Client: The target is the DNA-binding transcriptional repressor ArsR from Methanomicrobiales: MTRTTASCCGTPARDGDPVTEIPEPIQRDLDAKGGLSALEKRLPSQKKLEERCRIYHALSDPIRLRILYTIRDQPLCVCVINRFMRLSGSKLSYHLNILNESGLAAREYDGNWVIYSITERGRRLLQCTEQAGK

The starting minibinder is: QQEVRFNVDGIRARFRNTSPRPAEGAQLRPRLREEGDNLTIRPSVLYPGQPRPAEREFRFRLNGQPRFRINIQFEIQGDRFRLEVEQDRPPFPQ

Computed backbone of the complex, before any changes:
């Protein structure tokens, strides 16, 4: 792969240009850790980043945080959850689906009851959020 | 009973005994659990006189699909069963 796009390559790399003008301590540390290719291999894939963003999106809403706290200590049916949330059925369903799809809440169907419980992922993320608010 | 249905929150389930001579008095209980991309379906049958239900477990990955249709056939204690589960929820806006 050549880096010959005009402006960077047309102006750049002169003889003895250590190239890149990376400060020596940074270059030394990069080399000790396997260089740029090793760094690239340690980065999460784009698919992993998108999955993580869905989780953060699910947490970034005070309604969904309140739902998670409501179900944190025991599973609850939708009717009991809504006693605390006081939302329209469609609005509550929208938020519960986001929590389920992100893996922060599980739901179980038992007859005509729909029961939500916090997952281990959801519990850990609430704990992290509390630490971050120190 | 020979068949149990529920229809709640856009999920339709139908669990039935399809044996030629089904055992009488059995209680059928479909159970579904969704967690992220995973769906677990755990049908159980409680036969008269038995202290615990007999169960099967089927696991599916939804691969991000908000809609699914699943048809399972299986045996428990010589009886044949069919469990049909369908969800047709519209996708939510981003």
């Amino acid at each position: 792969m050549t880096r010959t796009t005009a402006s960077c390559c047309g102006t750049p790399a002169r003889d003895g240009d250590p190239v890149t003008e990376i400060p020596e301590p940074i270059q030394r540390d990069l080399d000790a850790k396997g260089g740029l290719s090793a760094l690239e291999k340690r980065l999460p894939s784009q698919k992993k980043l998108e999955e993580r963003c869905r989780i953060y999106h699910a947490l970034s809403d005070p309604i969904r945080l309140r739902i998670l706290y409501t179900i944190r200590d025991q599973p609850l049916c939708v009717c009991v959850i809504n006693r605390f949330m006081r939302l329209s059925g469609s609005k509550l369903s929208y938020h519960l689906n986001i929590l389920n799809e992100s893996g922060l809440a599980a739901r179980e169907y038992d007859g005509n009851w729909v029961i939500y419980s916090i997952t281990e992922r959801g519990r850990r993320l609430l704990q992290c959020t509390e630490q971050a608010g120190k | 009973q020979q068949e149990v249905r529920f229809n709640v929150d856009g999920i339709r389930a139908r669990f039935r005994n399809t044996s030629p001579r089904p055992a009488e008095g059995a209680q059928l209980r479909p159970r579904l659990r969704e967690e992220g991309d995973n769906l677990t379906i755990r049908p159980s049958v409680l036969y008269p006189g038995q202290p615990r239900p007999a169960e099967r477990e089927f696991r599916f990955r939804l691969n991000g699909q908000p809609r699914f249709r699943i048809n399972i056939q299986f045996e428990i204690q010589g009886d044949r069963f069919r469990l049909e589960v369908e969800q047709d929820r519209p996708p939510f806006p981003q």

Consultant: All structures and binding changes here are computed predictions, not measurements.

Client: What does E35Y do? The binder's E35 sits on its third strand, against the target's A106 and T119.

Consultant: It is predicted to impair binding. The variant has no reliable bound arrangement, so I can only infer that a bulky ring fits poorly there.

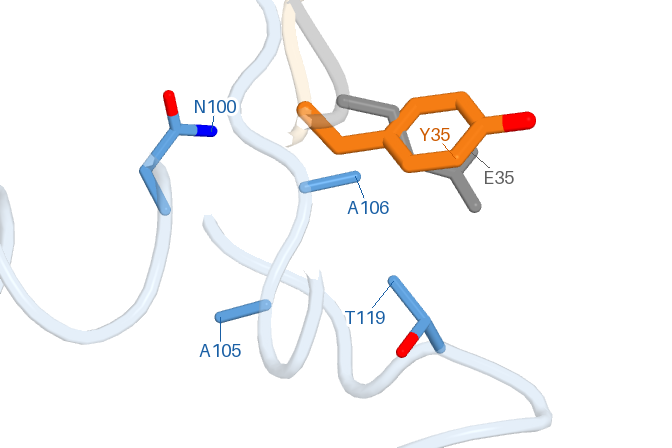
E35Y near the target's N100, A105, A106 and T119, with the old side chain gray, the new one orange and target residues blue. Here and below, any dashes link polar atoms that lie close in one sampled model; the discussion ignores those that don't recur across predictions.

Client: And E34L/F92M? The binder's E34 makes backbone hydrogen bonds to the target's N100 and R107, a salt bridge with R107 and a hydrogen bond to Y109. Its loop residue F92 rests on the target's helical Y94 and N97.

Consultant: The pair is predicted to be tolerated, with no gain, so the baseline, our best design so far, stands. L34 keeps the backbone bonds but loses the salt bridge and the Y109 contact, and M92 has no lasting contact. Those lost interactions seem dispensable.

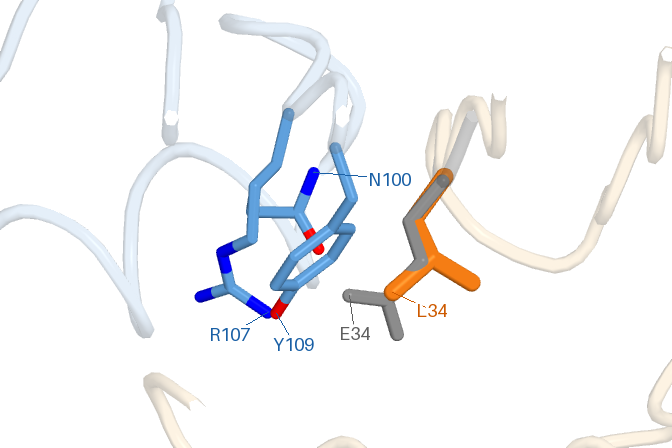
E34L beside the target's N100, R107 and Y109.

Client: What about N7Q/F15I? These lie on the binder's first and second strands, and neither consistently touches the target.

Consultant: The variant comes out level in the prediction. Q7 only grazes the target's N112 and I15 stays clear, which probably explains the lack of effect.

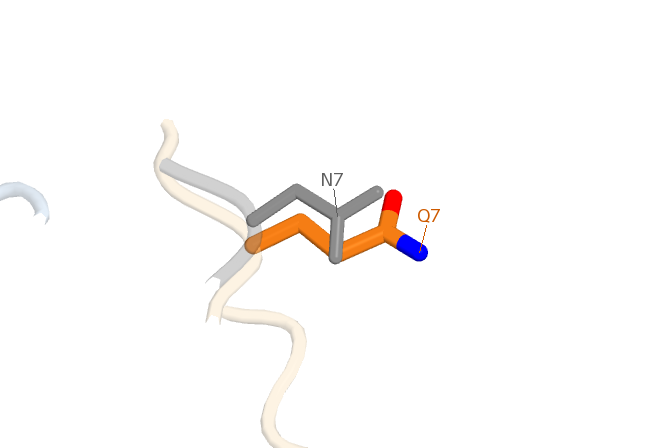
N7Q, with no target residue close enough to draw.

Client: How does R33V fare? The binder's R33 only brushes the target's A106, R107, E108 and S117.

Consultant: Predicted binding is about unchanged. V33 leans on the target's E108, and the binder's D9 gains a hydrogen bond to the target's Y109, while F92 loses touch with Y94. Valine suits strands, but these shifts bring no net gain.

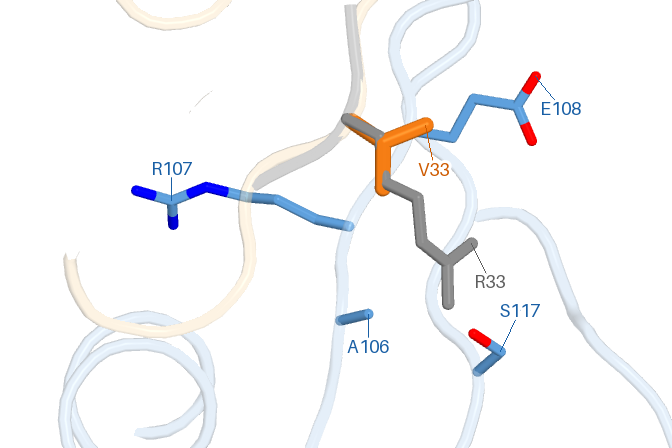
R33V with the target's A106, R107, E108 and S117.

Client: What happens with L32R? The binder's L32 pairs its backbone with that of the target's Y109 and lies against that residue.

Consultant: It is predicted to be severely damaging, and no dependable complex emerges. Leucine probably gives the tyrosine a snug nonpolar neighbor, a role that a long, charged side chain fills poorly.

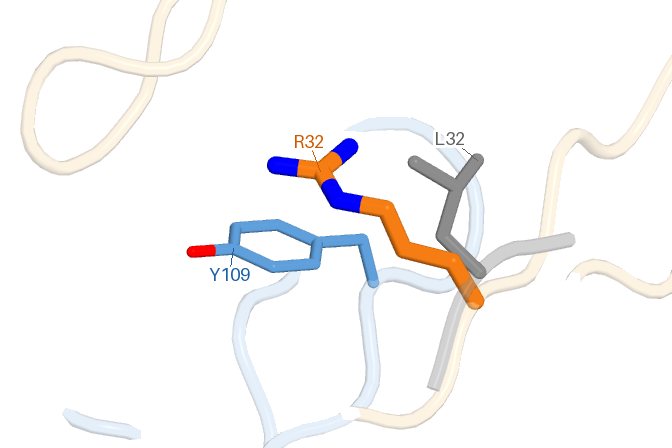
L32R next to the target's Y109.

Client: And I11K/Q87A? The binder's I11 also touches the target's Y109, from the second strand, whereas Q87 makes no lasting contact.

Consultant: These replacements are predicted to be neutral together. K11 still lies against Y109 and adds a hydrogen bond to it, but brings positive charge near the target's R107, so the effects may cancel. A87 stays off the interface.

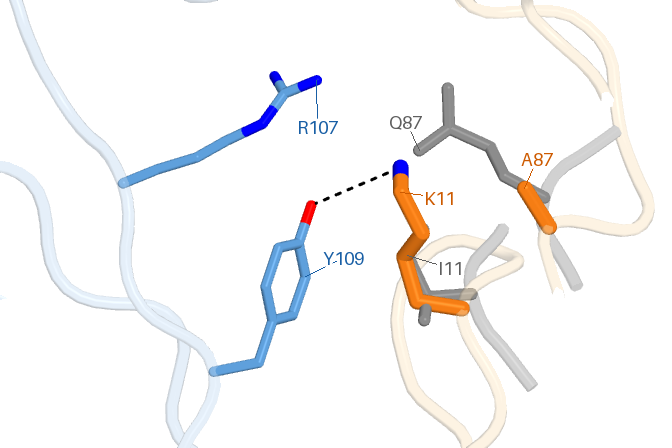
I11K/Q87A, with the target's R107 and Y109.

Client: What does E34H do, replacing the binder glutamate that contacts the target's N100, R107 and Y109?

Consultant: It comes out behind in the prediction, with no trustworthy placement on the target. Losing the salt bridge is unlikely to be the whole reason, since the leucine variant loses it too. Histidine's polar ring may suit this spot poorly.

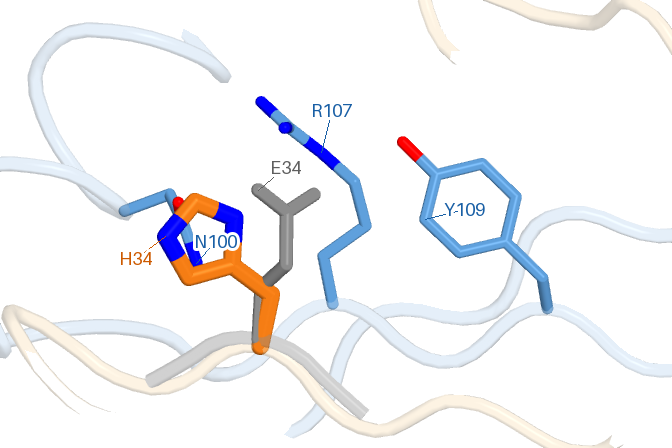
E34H near the target's N100, R107 and Y109.

Client: What about R31E/L32Y? The binder's R31 forms a salt bridge with the target's E108, and L32 lies against the target's Y109.

Consultant: The pair is predicted to impair binding greatly, leaving the bound arrangement uncertain. E31 could be repelled by the target's acidic E108 and D110, and Y32 could crowd Y109. I cannot separate the two effects.

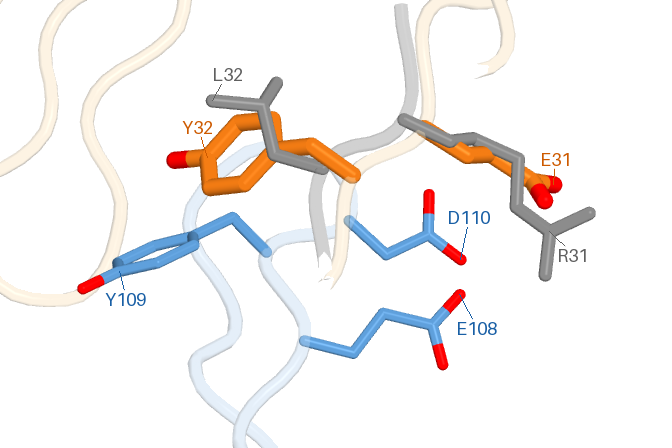
R31E/L32Y laid onto the earlier design's pose, with the target's E108, Y109 and D110.

Client: And L32E, again replacing the binder leucine beside the target's Y109?

Consultant: It falls far behind in the prediction, without a credible complex. With either charge disfavored, and tyrosine part of a damaging pair, I infer that this position needs a moderately sized nonpolar side chain.

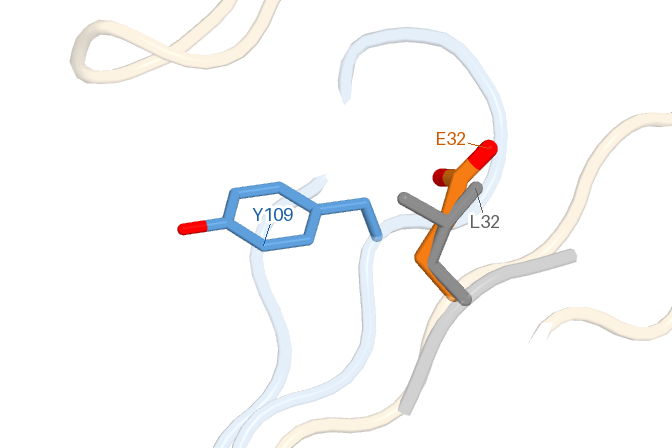
L32E beside the target's Y109.

Client: How about N7Q/P93Q? The binder's N7 has no lasting contact, and P93, near the chain's end, skims the target's Y94.

Consultant: The variant is predicted to be tolerated, without benefit. Q7 makes no consistent contact and Q93 just brushes the target's S90, so both positions look peripheral.

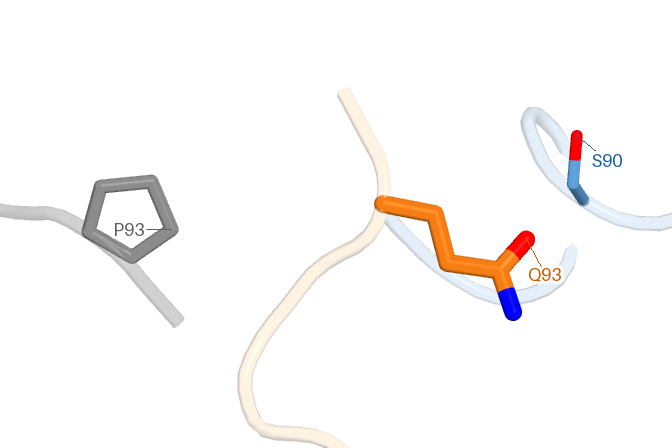
P93Q near the target's S90, with the old binder laid onto the new pose.

Client: What does E34R do? It reverses the charge of the binder's salt-bridge partner for the target's R107.

Consultant: It is predicted to be damaging, and the binder finds no convincing placement. Repulsion between the arginines is a plausible cause.

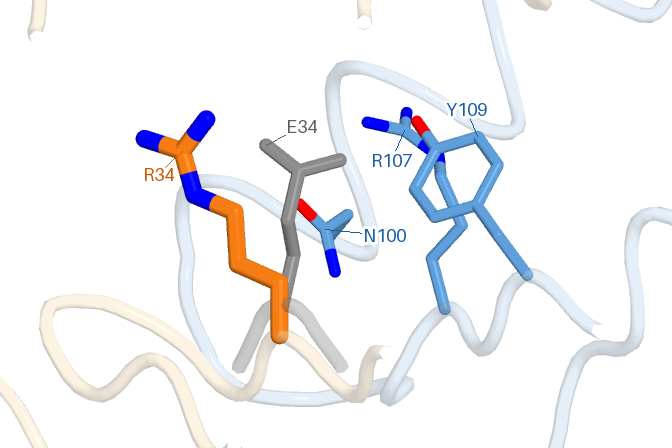
E34R with the target's N100, R107 and Y109.

Client: And P30V? The binder's P30, on the third strand, makes only glancing contact with the target's Y109.

Consultant: It is predicted to improve binding, and it becomes the baseline. V30 merely brushes the target's Y109, D110 and G111. The binder's D9 now rests on Y109 and hydrogen-bonds to it, while E34 loses its own bond there. That D9 bond also appears with R33V, without a gain, so the benefit may lie in the backbone: valine favors strands and supplies the amide hydrogen that proline lacks.

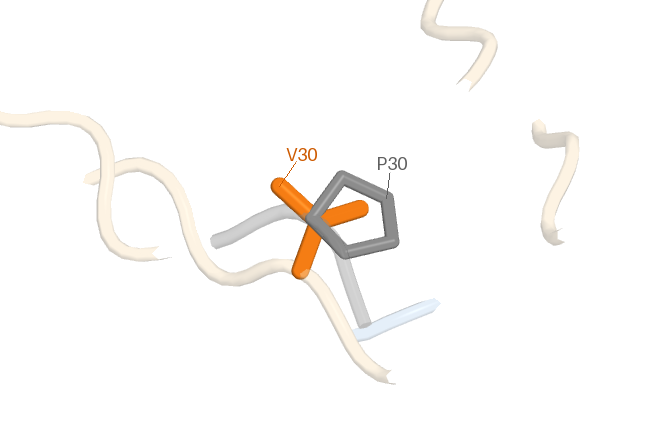
P30V, with no target residue near enough to draw.

Client: What about R31G/F92Y? In this baseline, the binder's R31 forms a salt bridge with the target's E108 and touches D110, while F92 lies against the target's Y94, N97, I98 and E101.

Consultant: The variant comes out far behind in the prediction. G31 only grazes the target's Y109, and Y92 keeps just Y94 and N97. The binder's R33 takes over the salt bridge to E108, evidently without making up the loss. Glycine may loosen the strand, though neither replacement is tested alone.

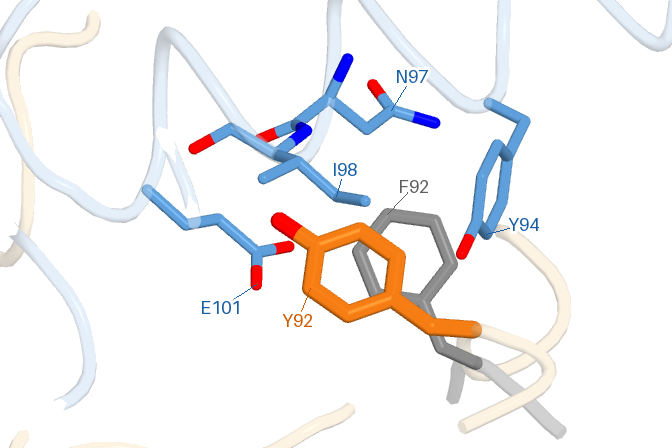
F92Y with the target's Y94, N97, I98 and E101.

Client: And E34F/F60Y? The binder's E34 still has its backbone bonds to the target's N100 and R107 and its salt bridge with R107. F60, on the fifth strand, has no lasting target contact.

Consultant: The pair is predicted to be highly advantageous and joins P30V in the baseline. F34 keeps the backbone bonds and trades the salt bridge for contact with the target's Y109, while Y60 stays off the interface. The binder's R33 now meets the target's A106 and hydrogen-bonds to S117, and its R89 no longer sits close to the like-charged R107. Contact between the aromatic rings is a plausible cause, but this variant alone cannot assign the credit.

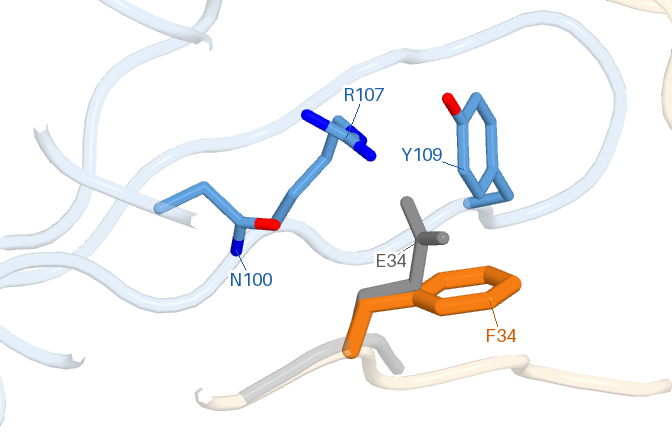
E34F beside the target's N100, R107 and Y109.

Client: How does G36F fare? The binder's G36, in the loop after the third strand, lightly touches the target's N100, E101 and G103.

Consultant: It comes out about even in the prediction and is not kept. F36 settles against the target's G103 and R121, so there seems to be room for a ring, but no reward for it.

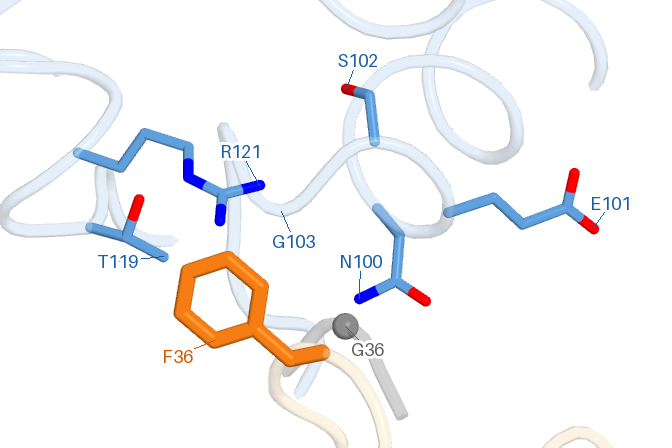
G36F among the target's N100, E101, S102, G103, T119 and R121.

Client: What happens with D9I/I11F? Both binder residues lie against the target's Y109, and D9 also hydrogen-bonds to it.

Consultant: Together they are predicted to impair binding severely. I9 loses its hold on the target, while F11 still touches Y109. The missing hydrogen bond, a disturbed loop or crowding by the new ring could each contribute.

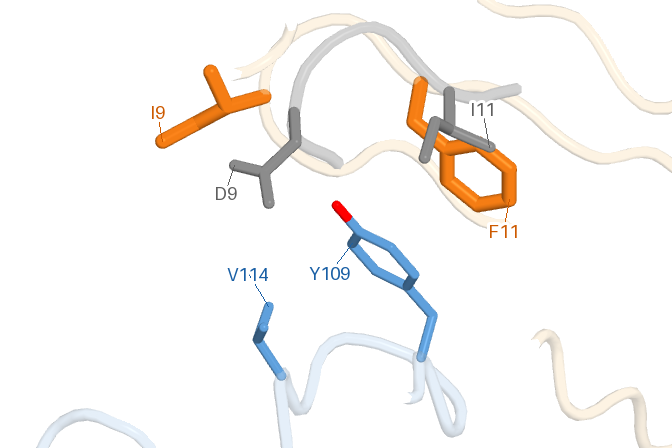
D9I/I11F with the target's Y109 and V114.

Client: And F34E? It replaces the binder ring that touches the target's Y109, leaving Y60 in place.

Consultant: The reversal is predicted to be very damaging. E34 regains the salt bridge with the target's R107 but loses Y109, and the binder's R89 again lies near R107. This isolates F34 as a major source of the earlier gain. A large nonpolar ring seems to fit best here: leucine does not reach Y109, histidine is smaller and more polar, and arginine brings an unwelcome charge.

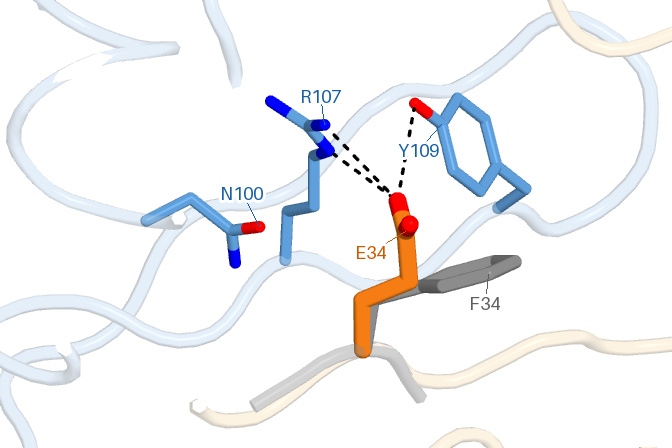
F34E near the target's N100, R107 and Y109.

Client: What about P91Q? The binder's loop residue P91 only skims the target's R107.

Consultant: It comes out behind in the prediction. Q91 has no lasting contact, and so small a change in contacts does not explain the result. Proline may help hold the loop's shape.

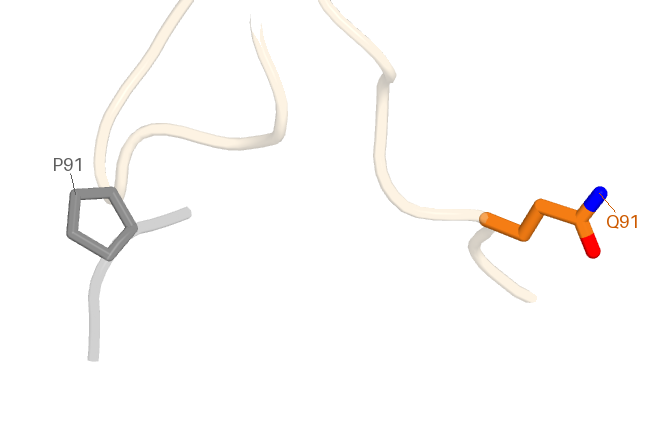
P91Q with the old binder laid onto the new pose and no target residue close enough to draw.

Client: Which design is best overall?

Consultant: The one carrying P30V/E34F/F60Y, which comes out far ahead of the start in the prediction and has a confidently modelled interface. Its sequence is: QQEVRFNVDGIRARFRNTSPRPAEGAQLRVRLRFEGDNLTIRPSVLYPGQPRPAEREFRYRLNGQPRFRINIQFEIQGDRFRLEVEQDRPPFPQ

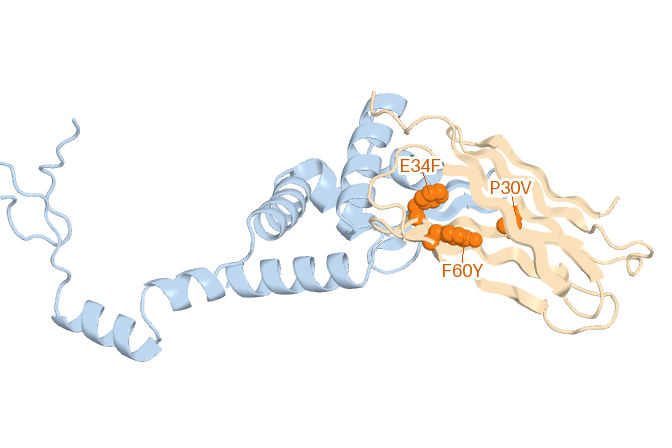
The final complex, with the target pale blue, the binder pale orange and the side chains that differ from the start as orange spheres.

Client: What does this target want from a binder?

Consultant: The predictions favor a strand that pairs with the target's own, with binder positions 32 and 34 making backbone bonds to the target's Y109, R107 and N100. Y109 is the hub, surrounded by the binder's F6, V8, D9, I11, L32 and F34. The preferred side chains are leucine at 32, phenylalanine at 34 and valine over proline at 30. The binder's R29 and R31 complement the target's acidic E108 and D110, while E35 fits against A106 and T119.

The predictions disfavor charge at 32, histidine or charge in place of F34, tyrosine at 35 and glutamine in place of P91. R31 and D9 also look worth keeping, although both are only ever replaced alongside another residue. Binder positions 7, 15, 33, 36, 87 and 93 accept the replacements tried, with no predicted gain.